Researcher: A leucine on one helix of the target, a proteophosphoglycan from Alphaproteobacteria, lies against tyrosines of the starting nanobody.

The target sequence, possibly a single domain, is: MLDPEIKKTTKNICGDFNIKIDKNGLWYYQGTPINRKSLIKLFSSILTKDKEGIYWLTTPYERGTIQVDDVPFIVVDMKNKGVGSLQEIDFMTNIDRIIPLGPRYELWLDSKANIGNDLPYIDTGKGLSARLARNIFYQLIDLGEVIENQNESYVRIWSRGKSFRLGSF

The starting nanobody is: QVQLQESGGGLVQPGGSLRLSCAASGSSLKDNNVGWYRQAPGKQREPVAISYGDYFTYYAEPVKGRFTISRDNAQNKVYLQMNSLKPEDTAVYYCWLLDFNYDEESWGQGTQVTVSS

Folding the sequences together gives this model.
């Protein structure tokens, strides 16, 4: 996160940086792939999403908008330790960011127009989110417990003292 | 755990020079943002110089042209060369690191710089 004094200095400079993050988490500048992970990590360290849903890269000298098709990050790996309510689950994104699932970084499901096709997302801070890759979501479901409740069955997973619902069936 | 250890502060006359050093452990400087903040008596902590990875460097206006930040990723150290020091540079200087993998800030204990005639 940029220092508040730096943010104040740059708040009046707006423009389109012509950067796009596609739905697979791939970065482009003016349609050309950005292939250096270290540069993508730098950009990610200054990336925010405002309350209007606009994505900004903010440097001490200027700020500008970028296009993000879905979310800027994709969870591509996970690790867990512990059992039951003592379990701790960590996700890792395609740019090596580690997201500790729990009260600070919460998971939710977002229904898309397709019936029965929930997509799992996790908060990564600064108004930003990541989507779990399909194989990671299935791994997470395998760690969960099935809860049956009246006319509903769903999967629940614990991490860092908080439970999360992984969908109904 | 990330630990940051500053050194190199002290008392210097106006126009003098000091070089601050910060040794990091528990996290690599590579791909991380690192830098120096300072806090003068009665003022808020403010950024002085920040190295954003190996790509971009920020300097606060009062120090531009006089201070130079550098990093040694192999030895995991960051430096602040302070030239042409002025009394208004008197402050506690803190090493700062933003660990990209965990999105966590770490701070050193601070080192006092006093510029006095």
């Amino acid at each position: 996160m940029l220092d508040p004094e730096i943010k104040k200095t740059t708040k009046n400079i707006c423009g389109d940086f012509n950067i796009k993050i596609d739905k697979n988490g791939l970065w482009y500048y003016q349609g050309t792939p950005i292939n250096r992970k270290s540069l993508i990590k730098l950009f990610s360290s200054i990336l925010t999403k405002d309350k209007e849903g606009i994505y900004w890269l903010t440097t001490p000298y200027e700020r500008g908008t970028i296009q993000v098709d879905d979310v800027p990050f994709i969870v591509v790996d996970m690790k867990n330790k512990g059992v039951g309510s003592l379990q701790e689950i960590d996700f890792m994104t395609n740019i090596d960011r580690i997201i500790p699932l729990g009260p600070r970084y919460e998971l939710w499901l977002d229904s898309k127009a397709n019936i029965g096709n929930d997509l799992p997302y996790i908060d990564t801070g600064k108004g930003l989110s990541a989507r779990l890759a399909r194989n990671i979501f299935y791994q997470l479901i395998d760690l969960g417990e099935v809860i049956e409740n009246q006319n509903e069955s769903y999967v629940r997973i614990w991490s860092r003292g908080k439970s999360f619902r992984l969908g109904s069936f | 755990q990330v630990q940051l250890q500053e050194s190199g502060g002290g008392l210097v006359q106006p126009g003098g020079s000091l070089r601050l050093s910060c040794a990091a452990s528990g996290s690599s400087l590579k791909d991380n943002n690192v830098g120096w903040y300072r806090q003068a008596p009665g003022k808020q902590r403010e950024p002085v110089a920040i190295s954003y990875g190996d790509y971009f460097t920020y300097y606060a206006e009062p120090v531009k042209g006089r201070f130079t930040i550098s990093r040694d990723n192999a030895q995991n150290k960051v430096y602040l060369q302070m030239n042409s020091l002025k009394p208004e540079d008197t402050a506690v200087y803190y090493c700062w690191l933003l660990d990209f993998n965990y999105d966590e800030e770490s701070w050193g204990q601070g080192t006092q710089v006093t510029v006095s005639s």

How do they meet?

Modeller: The structures are computed, and each outcome reflects how a prediction model rates a mutant's interface, not a measurement. Numbering is sequential, not by an antibody scheme. That leucine is Leu42, touched by the binder's CDR2 residues Tyr52 and Tyr55. CDR1 reaches the target's Ser38, Lys41 and Ser45, while CDR3 runs beside its Asp96 to Ile98 strand.

Researcher: What does Tyr52Phe/Tyr58Arg do in CDR2?

Modeller: The mutant ranks far lower than the starting design, which remains the parent. Tyr52 ordinarily rests against the target's Leu42, Ile46 and Pro60, and Tyr58 against Pro60 and Tyr61. A charged arginine may suit those rings poorly, but the mutant cannot be placed reliably, and the lost hydroxyl at 52 could also matter.

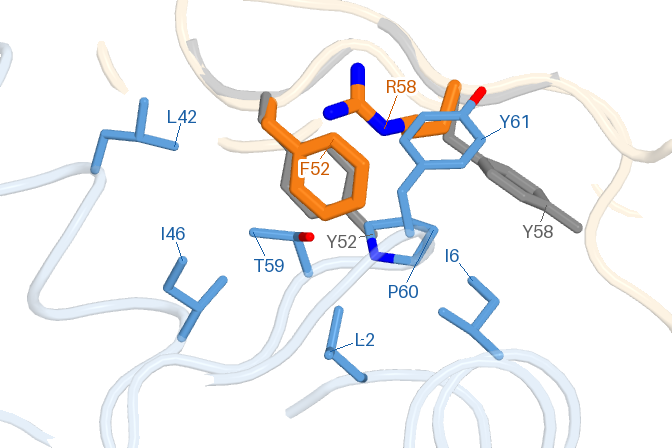
Tyr52Phe/Tyr58Arg laid onto the parent's pose near Leu42, Ile46, Pro60 and Tyr61, with old side chains gray, new ones orange and target residues blue. Dashes in these pictures mark polar contacts in a single prediction; the text follows the consensus of the predictions, so the two can differ.

Researcher: And Asp31Gly/Tyr58His?

Modeller: It is a much poorer predicted binder, with no dependable docking. Glycine removes CDR1's salt bridge to target Lys41, while histidine offers target Pro60 and Tyr61 a smaller, more polar ring. This pair alone cannot separate the effects.

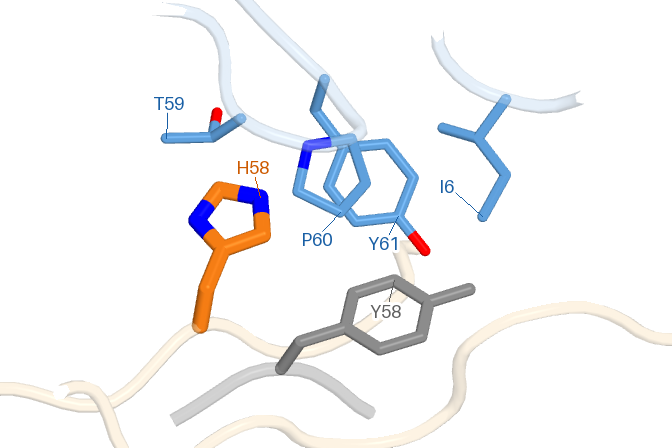
Tyr58His beside target Thr59, Pro60 and Tyr61.

Researcher: What about Asp103Gly in CDR3?

Modeller: That is expected to hurt. Aspartate forms salt bridges with the target's Arg97 and Lys126, whereas glycine only grazes Arg97. The basic patch probably needs a negative partner.

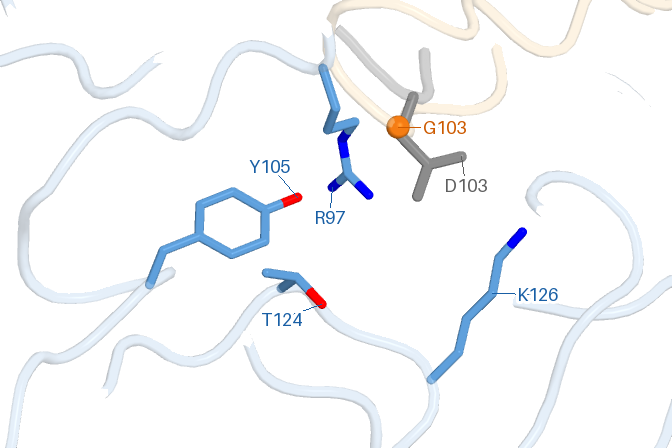
Asp103Gly with target Arg97, Thr124 and Lys126.

Researcher: How does Phe100His fare in the same loop?

Modeller: It ranks higher and becomes the parent. Phenylalanine contacts target Lys41, Ser44, Ile95 and Arg97; histidine sits against Lys41 and Ser45, and the binder's neighbouring Asn101 gains contact with target Asp96. A smaller, polar ring may fit these largely polar surroundings more comfortably.

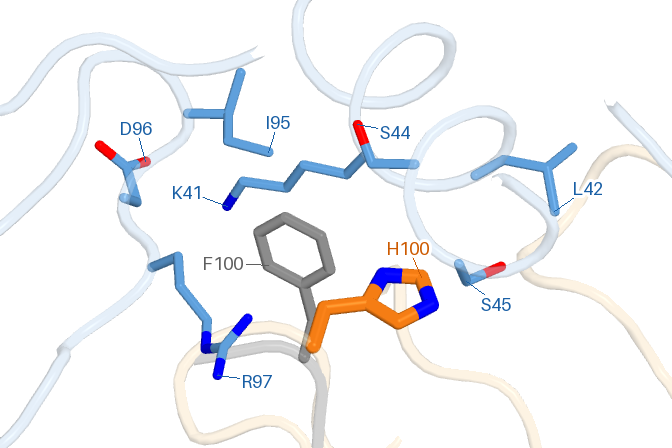
Phe100His among target Lys41, Ser45, Ile95 and Arg97.

Researcher: With His100 in place, what does Phe56Ser/Tyr102Arg do?

Modeller: It is predicted to be severely damaging. In the parent, Phe56 of CDR2 covers target Thr59, Pro60 and Tyr61, and Tyr102 of CDR3 leans on target Ile98. Losing aromatic cover at either place could explain the result, though the mutant's position is too uncertain to show new contacts.

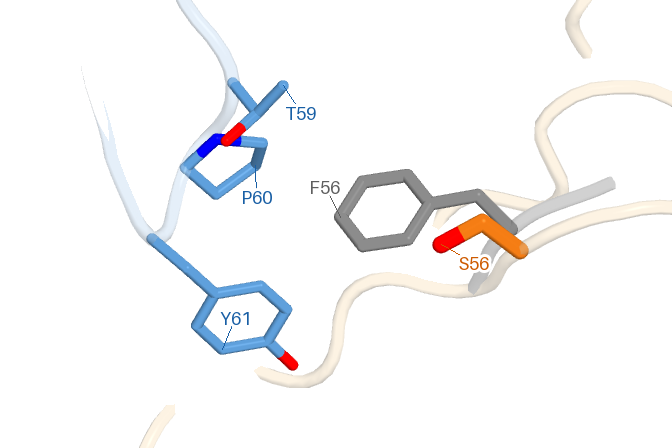
Phe56Ser laid onto the parent's pose by target Thr59, Pro60 and Tyr61.

Researcher: And Gly53Ser/Tyr55Phe, both in CDR2?

Modeller: This mutant ranks far below the parent and has no trustworthy placement. Gly53 has no consistent target contact, but Tyr55 hydrogen-bonds to target Arg36 and Ser38 while lying against Leu39 and Leu42. Phenylalanine lacks the hydroxyl for such bonds, a plausible cause that this pair does not isolate.

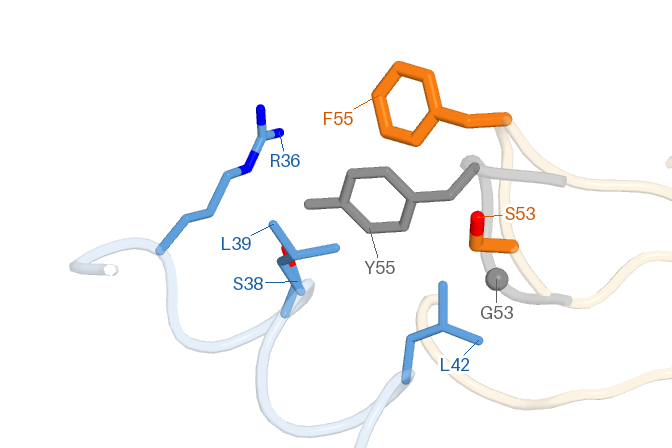
Gly53Ser/Tyr55Phe laid onto the parent's pose near target Arg36, Ser38, Leu39 and Leu42.

Researcher: What happens with Asp31Gly/Asn101Asp?

Modeller: The pair is predicted to be advantageous, and both mutations carry forward. Position 31 gives up its contact with target Ser38. Asp101 keeps the backbone hydrogen bond to target Ile98 and trades contact with Asp96 for a salt bridge to Lys41. The binder's Phe56 also gains target Leu42 and loses Tyr61. The charge pair may help, but neither mutation can take sole credit. Since Gly31 is acceptable here, Tyr58His looks the likelier culprit in the earlier pair.

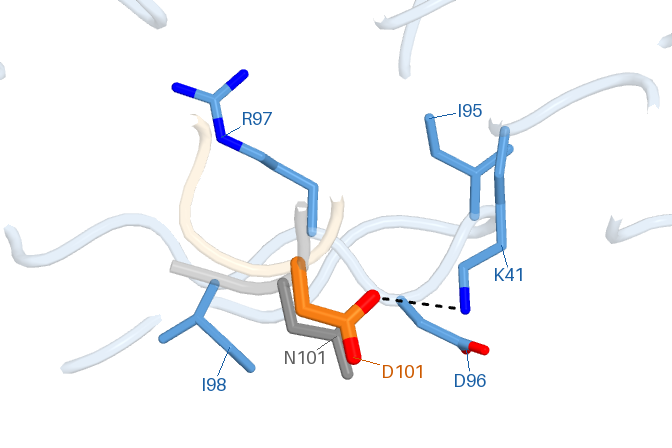
Asn101Asp with target Lys41, Asp96 and Ile98.

Researcher: What does Tyr55Phe do alone on this new parent?

Modeller: It makes a much poorer predicted binder. The ring still touches target Ser38, Leu39 and Leu42, and also Arg36, but the hydrogen bonds to Ser38 and the Leu39 backbone disappear. The binder's Tyr52 also loses target Ile46, and its His100 loses Leu42 and Ser45. That suggests the hydroxyl helps seat the wider interface.

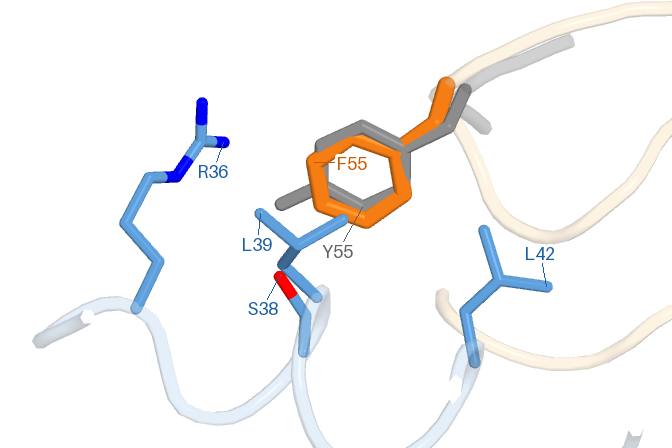
Tyr55Phe against target Arg36, Ser38, Leu39 and Leu42.

Researcher: How about Gly53Pro/Asp103Ser?

Modeller: It ranks far lower, and the nanobody docks differently. The salt bridges to target Arg97 and Lys126 are gone; Ser103 instead hydrogen-bonds to Thr48 and Arg63 and touches Asp50. Position 53 loses its faint contact with target Leu42. Either the missing charge or proline's constraint on CDR2 could drive the move.

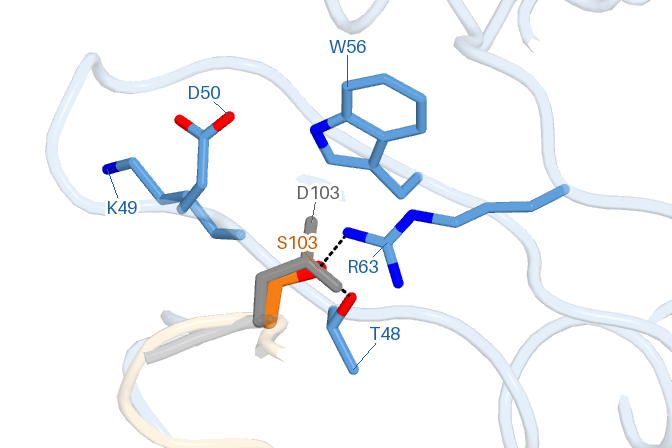
Asp103Ser near target Thr48, Asp50 and Arg63, with the old binder laid onto the new pose.

Researcher: And Tyr55Val/Tyr102Trp?

Modeller: Those are expected to hurt badly, and no clear binding arrangement emerges. Valine has neither Tyr55's reach nor its hydroxyl for target Ser38 and Leu39. Tryptophan adds bulk where Tyr102 meets target Ile98, but its own effect is unknown.

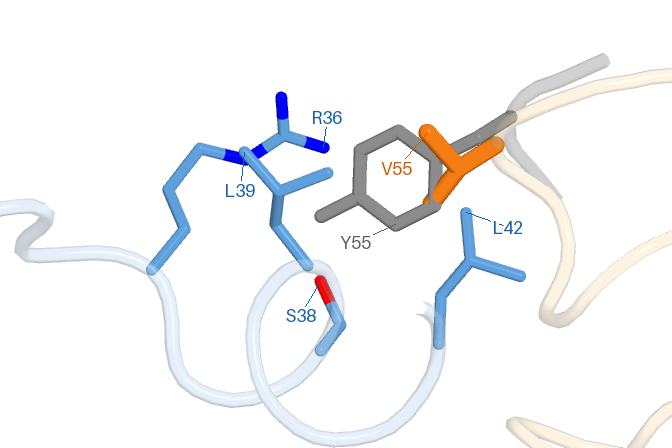
Tyr55Val beside target Ser38, Leu39 and Leu42.

Researcher: What does Asp103Gly do now that the parent carries Gly31, His100 and Asp101?

Modeller: Here it is predicted to be very damaging, more so than before. It again removes the partner of target Arg97 and Lys126, and this time the nanobody cannot be positioned with confidence. The contacts do not explain the larger penalty.

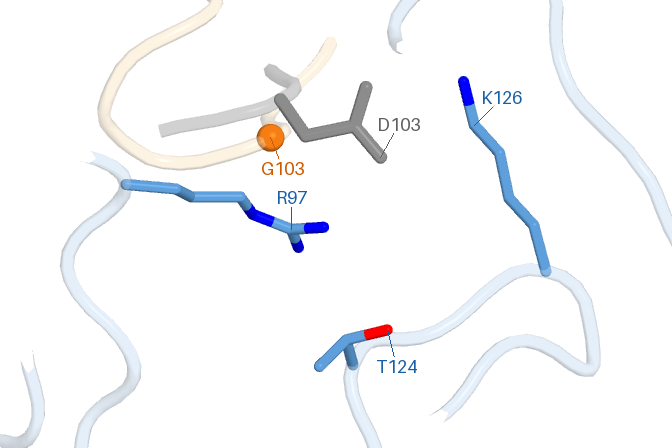
Asp103Gly near target Arg97, Thr124 and Lys126.

Researcher: What about Tyr55His/Thr57Trp in CDR2?

Modeller: The mutant ranks far beneath the parent, with its docking unresolved. Histidine can hydrogen-bond, but is probably too short to replace Tyr55 at target Ser38 and Leu39. Thr57 only brushes target Tyr61, and a bulky tryptophan there might also disturb the fit.

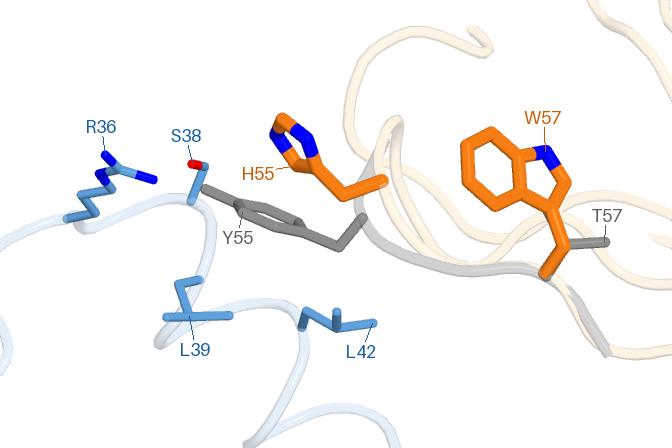
Tyr55His/Thr57Trp laid onto the parent's pose, with target Arg36, Ser38, Leu39 and Leu42.

Researcher: And Tyr52Val/Tyr102Val?

Modeller: A far poorer predicted binder results, without a reliable pose. The parent's Tyr52 lies against target Leu42 and Ile46, and its Tyr102 against Ile98. Valine is hydrophobic too, but may fall short of these surfaces at one or both positions.

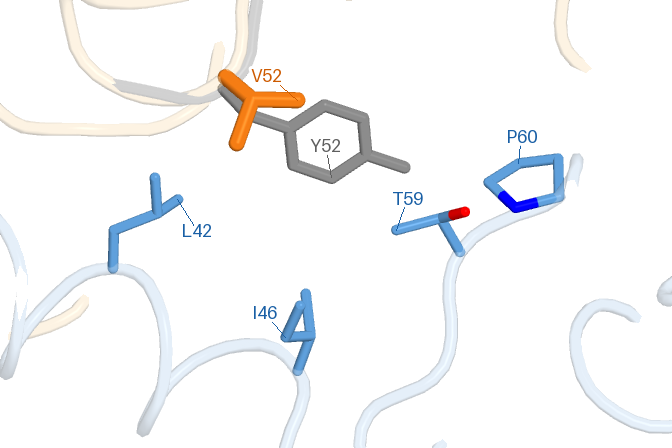
Tyr52Val laid onto the parent's pose by target Leu42, Ile46, Thr59 and Pro60.

Researcher: How does Gly53Ser/Asp101Asn compare?

Modeller: It is a better predicted binder and becomes the parent. The restored Asn101 replaces the salt bridge to target Lys41 with a hydrogen bond, regains contact with Asp96 and keeps the backbone bond to Ile98. Ser53 makes no lasting contact where glycine grazed target Leu42. Serine might steady the loop, or a neutral amide might sit better beside acidic Asp96, but the contributions are not separated. Both directions of the swap at 101 occur in higher-ranking pairs, so neither residue is clearly superior.

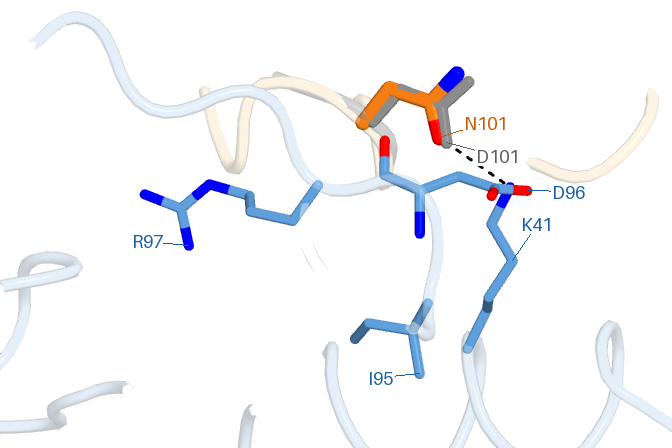
Asp101Asn with target Lys41, Ile95, Asp96 and Arg97.

Researcher: What does Asp103Glu do?

Modeller: It ranks far lower, and its placement is uncertain. Glutamate keeps the charge that pairs Asp103 with target Arg97 and Lys126 but is one methylene longer, so geometry appears to matter as well as charge.

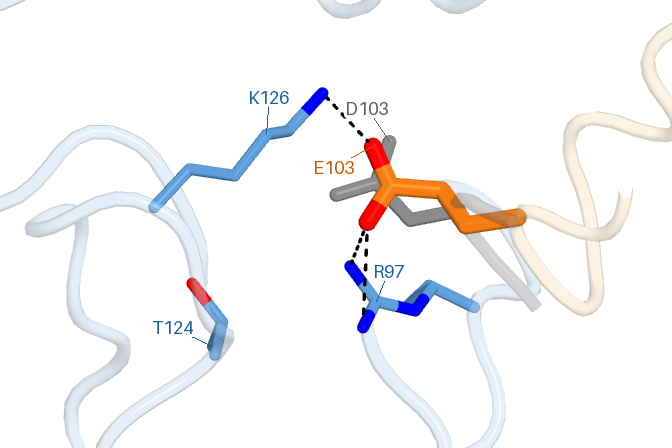
Asp103Glu beside target Arg97, Thr124 and Lys126.

Researcher: Which design is best overall?

Modeller: The one carrying Asp31Gly/Gly53Ser/Phe100His, with the original Asn101. It ranks far higher than the start, and its interface is confidently predicted.

Its sequence is: QVQLQESGGGLVQPGGSLRLSCAASGSSLKGNNVGWYRQAPGKQREPVAISYSDYFTYYAEPVKGRFTISRDNAQNKVYLQMNSLKPEDTAVYYCWLLDHNYDEESWGQGTQVTVSS

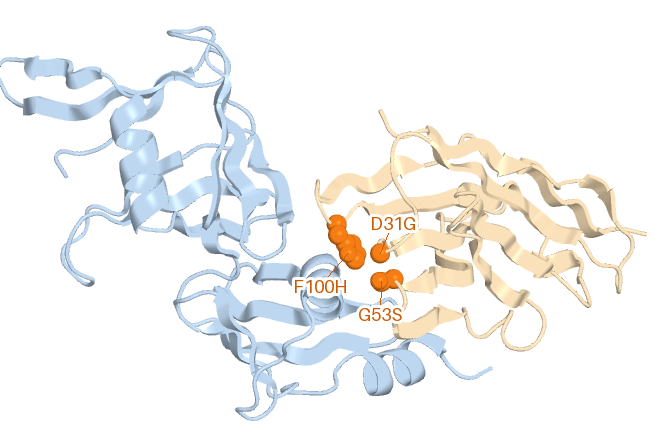
The whole final complex, with the target pale blue, the binder pale orange and side chains that differ from the start as orange spheres.

Researcher: What does this target want from a binder?

Modeller: The predictions most clearly favor tyrosine at binder position 55, bonding to target Ser38 and the Leu39 backbone, and aspartate at 103, pairing with target Arg97 and Lys126. They prefer histidine to phenylalanine at 100, beside target Lys41 and Ser45. At 101, asparagine or aspartate can engage target Lys41 while the backbone bonds to Ile98.

They also appear to favor aromatic rings at binder positions 52, 56 and 58, covering target Leu42, Ile46 and Thr59 to Tyr61, and at 102 against Ile98, although that evidence comes only from paired mutations. Glycine at 31 and serine at 53 are accommodated without steady target contact. The changes to avoid are removing the hydroxyl at 55, removing or lengthening the acid at 103 and, less certainly, swapping those aromatic rings for small or charged side chains.